Designing an antibody Fv against an acyl carrier protein

Target, an acyl carrier protein from Lentzea: MTEPVHDNEAPALTVVVQQLARVLEIPADQLSPEDRLAYLPNVDSLRLLDAITAVENMSRVKLSEDDLVTARTVAQLAALVESAKTADAKRDRS

Starting Fv, numbered sequentially along each chain: VH: EVQLVQSGAELKKPGESLKISCKASGYSFTDLNIVWVRQMPGEGLEWMGSIVSYRSFIRYSLSFEGRVTFSVDKSTTTAYLQWSSLKVSDSAIYYCARMEPSRGGGIRLDPWGQGTLVTVSS VL: DIVMTQSPSSLSASVGDRVTITCRASQSIGSNLNWYQQKPGKAPKVLIYAASNLQSGIPSRFSGSGSGSHFTLTISSLQPEDFATYYCQENMELLPFTFGQGTKVEIK

Predicted structure:
């Protein structure tokens, strides 16, 4: 990439992996999209919520509690973030 | 040292409302992350739900969703459990407990409040 | 949802006996398993966290083992003050805190 991109335009998967790696204190390359959140090293609900909160701030979205409890994998969490960006774009046009 | 002190025993009639409290004191009480647990007479511990105060994240057990309301007052470091209309079947001891993250993962419940006995009878 | 099953539901033992209580999860929970002791009329207190770590202030006769879906709490030499009900508990999913049904330990 030869030009800068906005923080909120980074792929959701990239942001999610970075924040999970930070709160779990593991290298980001040890995370894959198929990993189940509950089996990640050092994981607990409060660390997950810290990562989710950071992702929300960086992506400028808010994830509902009902949606969050359905995400089981890293990729599923990232999909919620992408879906929330799409919902915000729809509200902006309405 | 963190302590959780719960409000005193309650004697109520069916249909009445009730709000019981769980006050945190001591070191590290600025993050009020609380689990509410019911124990019916002679029975085991039952998770009612959880509240994570710093992002206002609340999870109710299916058995209690729509039946109770959790809230936190950060200025007084107090968590609340509230019913709008009590039933006789709500007679139980209610505990609050703090979520304590464990090194290496997971959360333990430590400390616990002393419990609040709620008796609902006609 | 994850179901936690303890066995036995109750037991009677003598002072000095080795006591073992088991807890099974309906799916793997890694090491995300805590043990609590509750004496009559008192709030529960944590004994063991993360399957095998002894909580500060708990006597060393208490130990925990296991991972995945099968866990044990062991009391190596039962004392009179260990007369209580014991619960396992997990919170692998986001914020549920699921308890086993409890094991009541009675002193003969």
């Amino acid at each position: 990439m030869t030009e800068p991109v906005h923080d909120n335009e980074a792929p959701a998967l990239t942001v999610v992996v970075q924040q999970l790696a930070r709160v779990l204190e593991i290298p980001a390359d040890q995370l894959s999209p198929e990993d189940r959140l509950a089996y990640l090293p050092n994981v607990d609900s409060l660390r997950l919520l810290d990562a989710i909160t950071a992702v929300e701030n960086m992506s400028r979205v808010k994830l509902s509690e009902d949606d969050l409890v359905t995400a089981r994998t890293v990729a599923q969490l990232a999909a919620l973030v992408e879906s929330a960006k799409t919902a915000d774009a729809k509200r902006d046009r309405s | 040292e963190v302590q959780l002190v719960q409000s005193g025993a309650e004697l109520k009639k069916p249909g009445e409302s009730l709000k019981i409290s769980c006050k945190a004191s001591g070191y590290s009480f600025t993050d009020l992350n609380i689990v509410w647990v019911r124990q019916m007479p002679g029975e085991g511990l039952e998770w009612m739900g959880s509240i994570v105060s710093y992002r206002s994240f609340i999870r109710y057990s299916l058995s209690f969703e729509g039946r109770v309301t959790f809230s936190v007052d950060k200025s007084t470091t107090t968590a609340y459990l509230q019913w709008s209309s009590l039933k006789v079947s709500d007679s139980a001891i209610y505990y609050c407990a703090r979520m304590e993250p464990s090194r290496g993962g997971g959360i333990r419940l430590d400390p616990w409040g002393q419990g609040t006995l709620v008796t609902v009878s006609s | 949802d994850i179901v936690m099953t303890q066995s036995p539901s109750s037991l009677s033992a003598s002072v000095g006996d080795r006591v073992t209580i088991t807890c099974r999860a309906s799916q793997s929970i890694g090491s995300n398993l805590n043990w609590y002791q509750q004496k009559p009329g008192k709030a529960p207190k944590v004994l063991i966290y993360a399957a095998s770590n002894l909580q500060s202030g708990i006597p060393s006769r208490f130990s925990g083992s296991g991972s995945g879906s099968h866990f044990t709490l062991t009391i190596s030499s039962l004392q009179p003050e260990d007369f209580a009900t014991y619960y396992c508990q997990e919170n692998m999913e986001l914020l549920p805190f699921t308890f086993g049904q409890g094991t009541k330990v009675e002193i003969k």

All structures and binding outcomes here are computed predictions, with no measured affinities behind them.

1. Problem: Heavy Y54 hydrogen-bonds to target D50 and the L49 and D50 backbone, heavy I107 rests on target D44, S45 and L46, and light M92 on target A38 and Y39. Would you keep a variant with heavy Y54H, heavy I107F and light M92N, or drop it? Solution: Drop it; predicted binding suffers greatly. No reliable binding mode emerges. Shortening a hydrogen-bond donor while reshaping hydrophobic contacts may disturb too much at once.

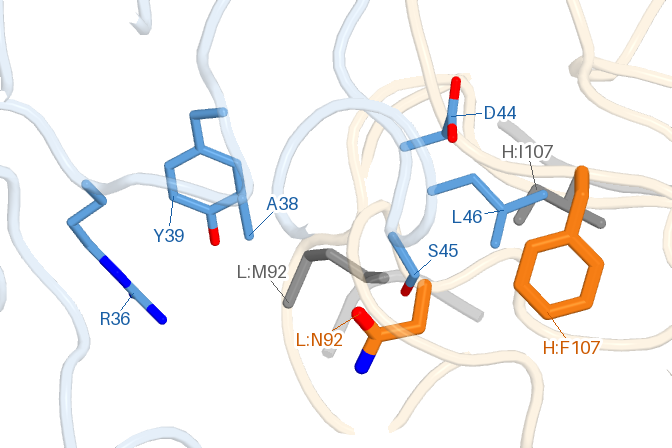
Light M92N and heavy I107F near target A38, Y39 and L46, with old side chains gray, new ones orange and target residues blue. In every panel, a dashed line is a polar contact in that particular model; the text goes by what most predictions agree on, which may be fewer bonds.

2. Problem: Heavy R55 lies against target L49, hydrogen-bonds to T53 and forms a salt bridge with E56, despite the like charge of nearby K62. Heavy G105 grazes target N42, V43 and R47, and heavy Y54 bonds to target D50. Do heavy Y54H, R55N and G105S compromise binding relative to the parent sequence? Solution: Yes, severely, in the prediction. The Fv cannot be placed with confidence. Asparagine lacks arginine's reach and charge, a plausible cost, though the other changes may contribute.

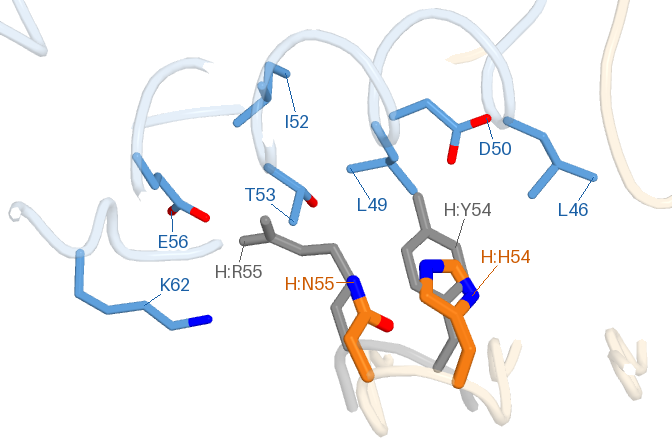
Heavy R55N and Y54H near target D50, T53 and E56.

3. Problem: The heavy I58 backbone hydrogen-bonds to target E65, heavy R59 leans on target V69, and heavy G105 brushes target N42, V43 and R47. In which direction do heavy I58Q, R59A and G105T push binding? Solution: Steeply downward, as modelled, leaving the complex uncertain. Alanine probably cannot reach target V69, and branched threonine may restrict a CDR-H3 bend that glycine permits.

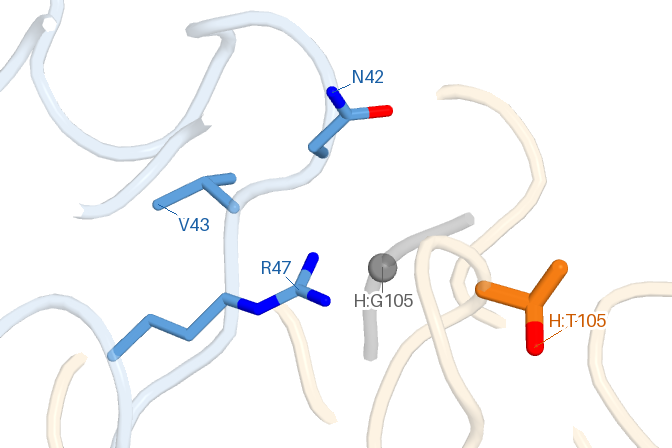
Heavy G105T near target N42, V43 and R47.

4. Problem: Heavy S56 and S102 sit at the margins, just reaching target E65 and R47 respectively. Does binding get worse or better with heavy S56T and S102N? Solution: Better, most likely, and this variant becomes the parent sequence. Both new residues remain marginal, and heavy R55 stops packing against target L49, so the contacts do not explain the predicted gain.

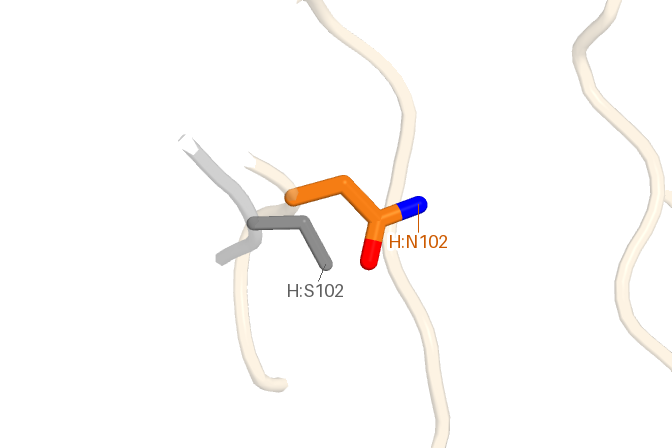
Heavy S102N, with no target residue close enough to draw.

5. Problem: Heavy N102 skims target R47, heavy G106 makes a backbone-to-backbone hydrogen bond with target V43, and light L94 covers target S45 and L49. What is the binding outcome of heavy N102L, heavy G106P and light L94M? Solution: A large predicted reduction. The Fv docks differently, with the heavy L102 backbone bonded to target R36, heavy P106 against target R72, and light M94 on target A38, D44 and L48. Proline has no backbone NH and stiffens the loop, which may undo the pairing with target V43.

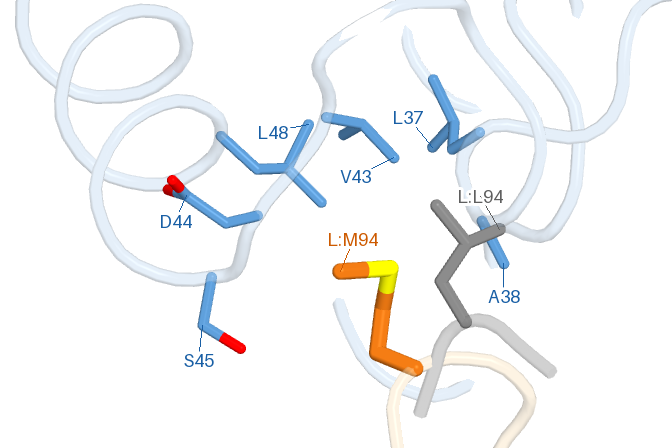
Light L94M near target A38, D44 and L48.

6. Problem: Heavy N33 sits against target L46, while heavy N102 and G104 lightly touch target R47 and N42 respectively. Can heavy N33I, N102D and G104N be regarded as beneficial for engaging the target? Solution: No, they are predicted to be strongly detrimental. The modelled placement is unreliable. Isoleucine beside leucine and aspartate near arginine look complementary, but branching may crowd target L46, and target D44 may repel the new acid.

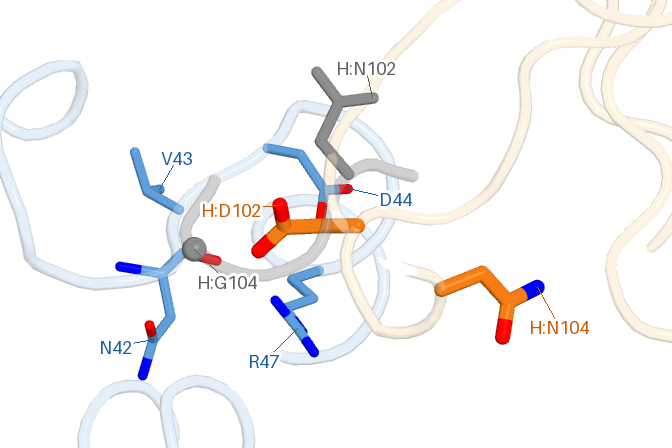
Heavy N102D and G104N near target N42, D44 and R47.

7. Problem: In CDR-H3, heavy N102 grazes target R47, heavy G104 target N42, and heavy G105 target N42 and V43. Would you keep or drop heavy N102Q, G104N and G105P? Solution: Drop them; computed binding suffers. Heavy Q102 and N104 make only glancing contacts, and P105 nothing lasting. Heavy R55 regains target L49 and the heavy R103 backbone bonds to target R47. However, heavy G106 loses target V43, light E93 its salt bridge to target R72, and light L94 its contact with target L49. Proline may be distorting the loop.

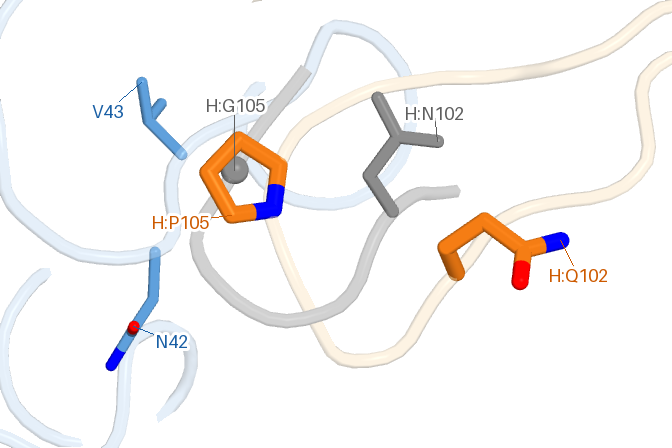
Heavy N102Q and G105P near target N42 and V43.

8. Problem: Heavy M99 presses on target L46, heavy G105 brushes target N42 and V43, and heavy G106 pairs with the target V43 backbone. Do heavy M99L, G105V and G106H compromise binding? Solution: Yes, predicted binding falls sharply, and no trustworthy complex forms. Leucine preserves hydrophobic character, so suspicion falls more on the bulky glycine replacements, where the backbones must approach closely.

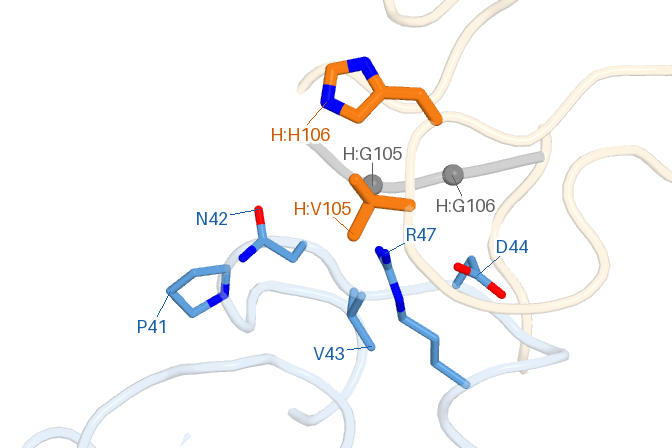
Heavy G105V and G106H near target N42, V43 and D44.

9. Problem: Heavy T56 just reaches target E65, heavy P101 lies on target L46, and heavy I107 spans target D44 to L46. Which way do heavy T56R, P101I and I107Y push binding? Solution: Far downward in the model, with no dependable docking. Arginine could in principle pair with target E65, but removing proline's constraint and adding an aromatic ring may spoil the fit around target L46.

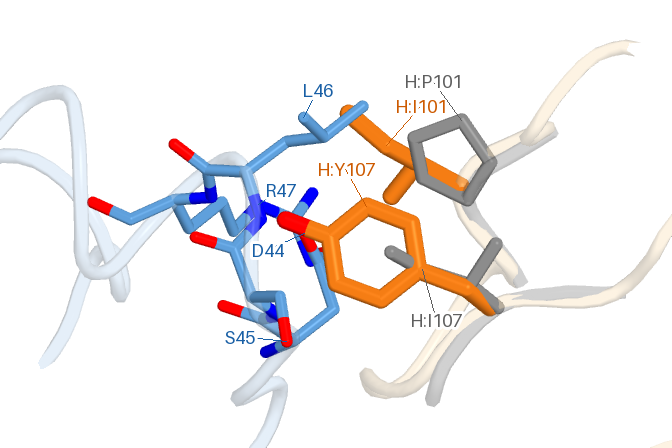
Heavy I107Y and P101I near target D44, S45 and L46.

10. Problem: Heavy N33 contacts target L46, and heavy G104 skims target N42. Is binding worse or better with heavy N33V and G104H? Solution: Much worse, most likely; the Fv's position is unresolved. Valine, like isoleucine earlier, branches near the backbone and may fit poorly at heavy 33, although both variants also alter heavy G104.

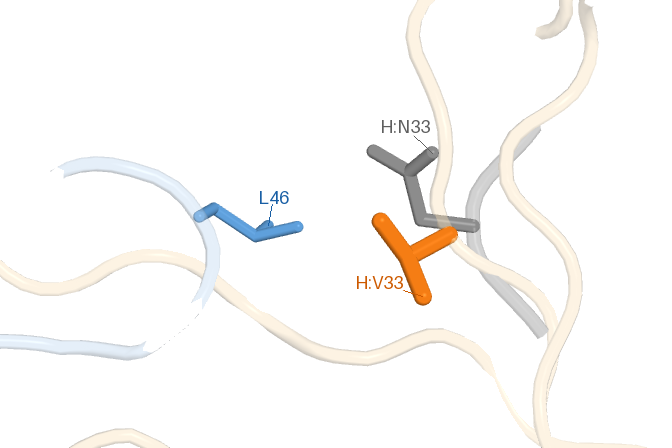
Heavy N33V beside target L46.

11. Problem: Heavy F57 lies across target L49, E65 and L68, heavy G105 grazes target N42 and V43, and heavy I107 covers target D44 to L46. What outcome follows from heavy F57V, G105E and I107V? Solution: A large reduction in predicted binding, without a convincing complex. The smaller valines probably leave gaps, and glutamate brings negative charge toward the loop carrying target D44.

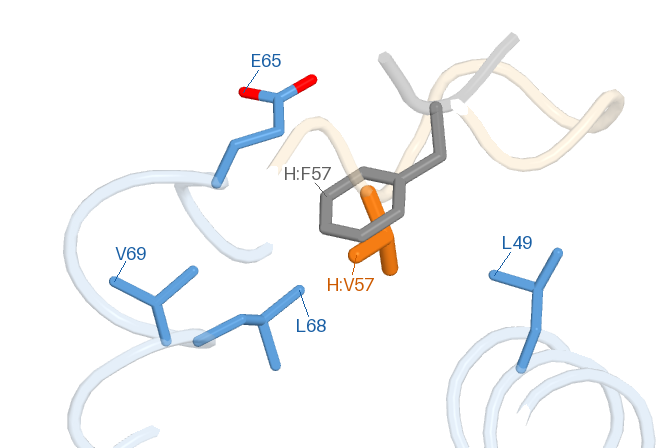
Heavy F57V near target L49, E65, L68 and V69.

12. Problem: Heavy N33 meets target L46, and light L94 meets target S45 and L49. Heavy R55, near target K62, pairs with target E56 and bonds to the L63 backbone. Are heavy N33Y, heavy R55H and light L94H beneficial? Solution: No, they are computed to be highly detrimental, and the binding mode is unclear. Short, mostly neutral histidine is probably a poor substitute for either arginine's charge or leucine's greasy surface, and tyrosine may crowd target L46.

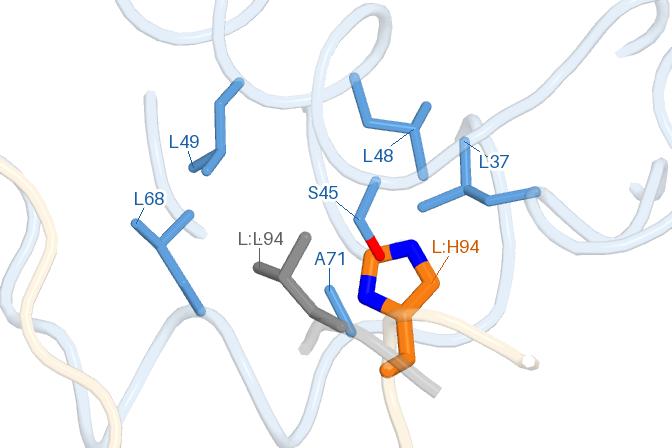
Light L94H near target S45, L48, L49 and L68.

13. Problem: Heavy Y54 hydrogen-bonds to target D50 and the nearby backbone, light Q27 brushes target R36 and R72, and light E93 forms a salt bridge with target R72. Would you keep or drop heavy Y54V, light Q27N and light E93W? Solution: Drop them; modelled binding suffers. Heavy V54 and light N27 hold no persistent contact. Light W93 settles on target L37 and L48 and bonds to the V69 backbone. Light L94 trades packing on target S45 for a backbone hydrogen bond and reaches target L68 and V69, while heavy I58 loses target E65. The added packing apparently fails to repay the lost polar contacts.

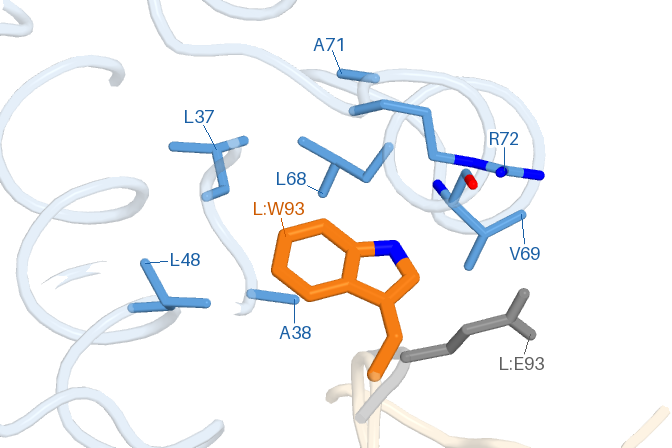
Light E93W near target L37, L48, V69 and R72.

14. Problem: Heavy G104 grazes target N42, while light G30 and N32 in CDR-L1 make no consistent contact. Do heavy G104Q, light G30I and light N32R compromise binding? Solution: No, they bring a predicted improvement and give the new parent sequence. Light I30 packs against target Y39, light R32 hydrogen-bonds to the target A38 and L40 backbone, and light N91 gains a bond to target S45. Heavy Q104 stays peripheral. The likely benefit is that longer light-chain residues now reach the target loop, offering a nonpolar surface to its ring and donors to its carbonyls.

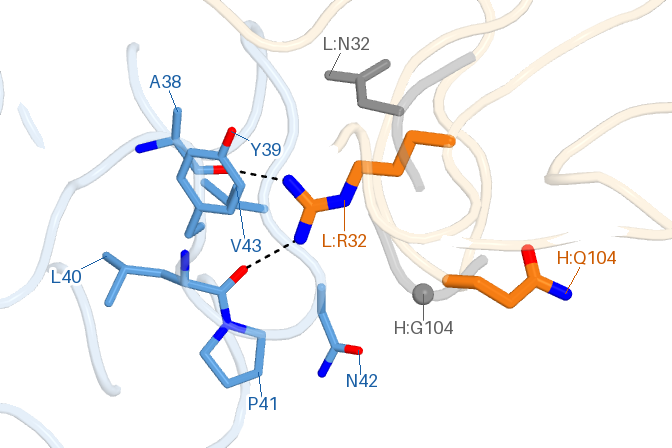
Light N32R and heavy G104Q near target A38, L40 and N42.

15. Problem: Heavy G105 skims target N42, V43 and R47, heavy G106 bonds to the target V43 backbone, and light I30 rests on target Y39. In which direction do heavy G105M, heavy G106A and light I30M push binding? Solution: Sharply downward, by prediction. Light M30 retains target Y39 and heavy M105 packs against target N42 and V43, but heavy A106 disengages. Heavy R55 swaps its bond to target L63 for T53, and light R32 gains the target V43 backbone. Heavy N33 loses target L46, and heavy N102 a backbone bond to target R47. This bend may need glycine's flexibility more than extra packing.

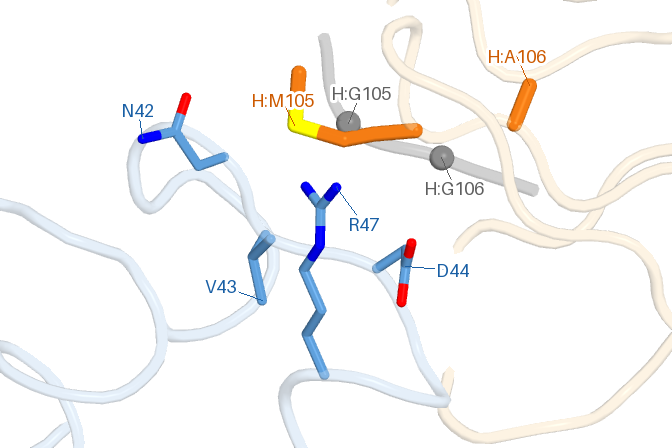
Heavy G105M and G106A near target N42, V43 and R47.

16. Problem: Heavy F29 and light P96 have no lasting target contact. Light E93 bonds through its backbone to target S45 and forms a salt bridge with target R72. Does binding get worse or better with heavy F29L, light E93N and light P96L? Solution: Better, most likely, so these changes are kept. Neither leucine engages the target, and light N93 only brushes target A38 and S45. Heavy F57 gains target V69, while light L94 and L95 lose target L49. The contacts do not readily explain the predicted gain; altered loop shape is one possibility.

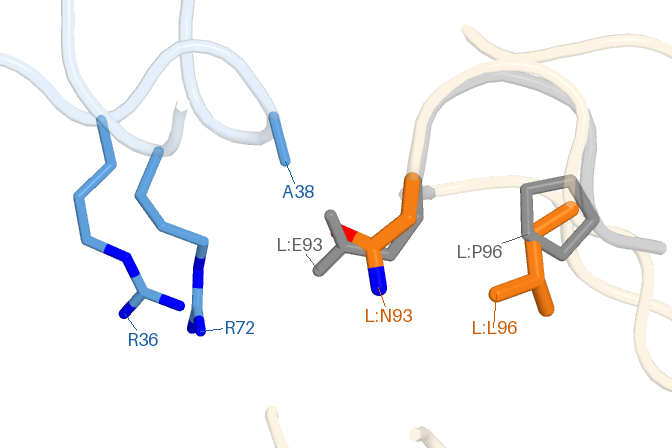
Light E93N and P96L near target R36, A38 and R72.

Variant 16 is the best overall, predicted to bind far better than the start, with a confidently modelled interface. It carries heavy F29L, S56T, S102N and G104Q, and light G30I, N32R, E93N and P96L.

Final sequence: VH: EVQLVQSGAELKKPGESLKISCKASGYSLTDLNIVWVRQMPGEGLEWMGSIVSYRTFIRYSLSFEGRVTFSVDKSTTTAYLQWSSLKVSDSAIYYCARMEPNRQGGIRLDPWGQGTLVTVSS VL: DIVMTQSPSSLSASVGDRVTITCRASQSIISRLNWYQQKPGKAPKVLIYAASNLQSGIPSRFSGSGSGSHFTLTISSLQPEDFATYYCQENMNLLLFTFGQGTKVEIK

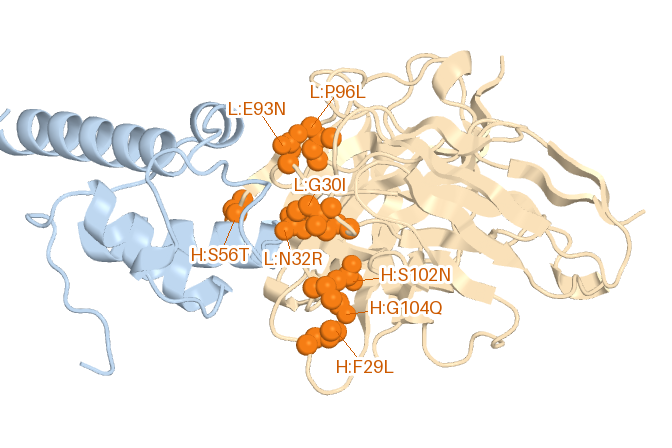
The final complex, with the target pale blue, the binder pale orange and side chains that differ from the start as orange spheres.

No change is tested alone, so what this target wants is an inference. The predictions favor close packing around target L46 from small heavy N33 and nonpolar heavy M99, P101 and I107. They favor aromatic heavy F57 across target L49, E65, L68 and V69, and long, positive heavy R55 beside target E56. Heavy I58 adds a backbone bond to target E65, and heavy R59 reaches target V69.

On the light chain, they favor hydrophobic I30 and M92 against target Y39, a long donor such as R32 for the target A38 and L40 backbone, and polar N91 with aliphatic L94 and L95 around target S45. The light E93 salt bridge appears dispensable.

The predictions argue most consistently against replacing heavy G105 or G106, where the loop meets target V43. They also disfavor aromatics at heavy 107, branched or bulky residues at heavy 33, and shortening heavy R55 or F57. Variants replacing heavy Y54 also fare worse, although it holds no clear contact in the final complex.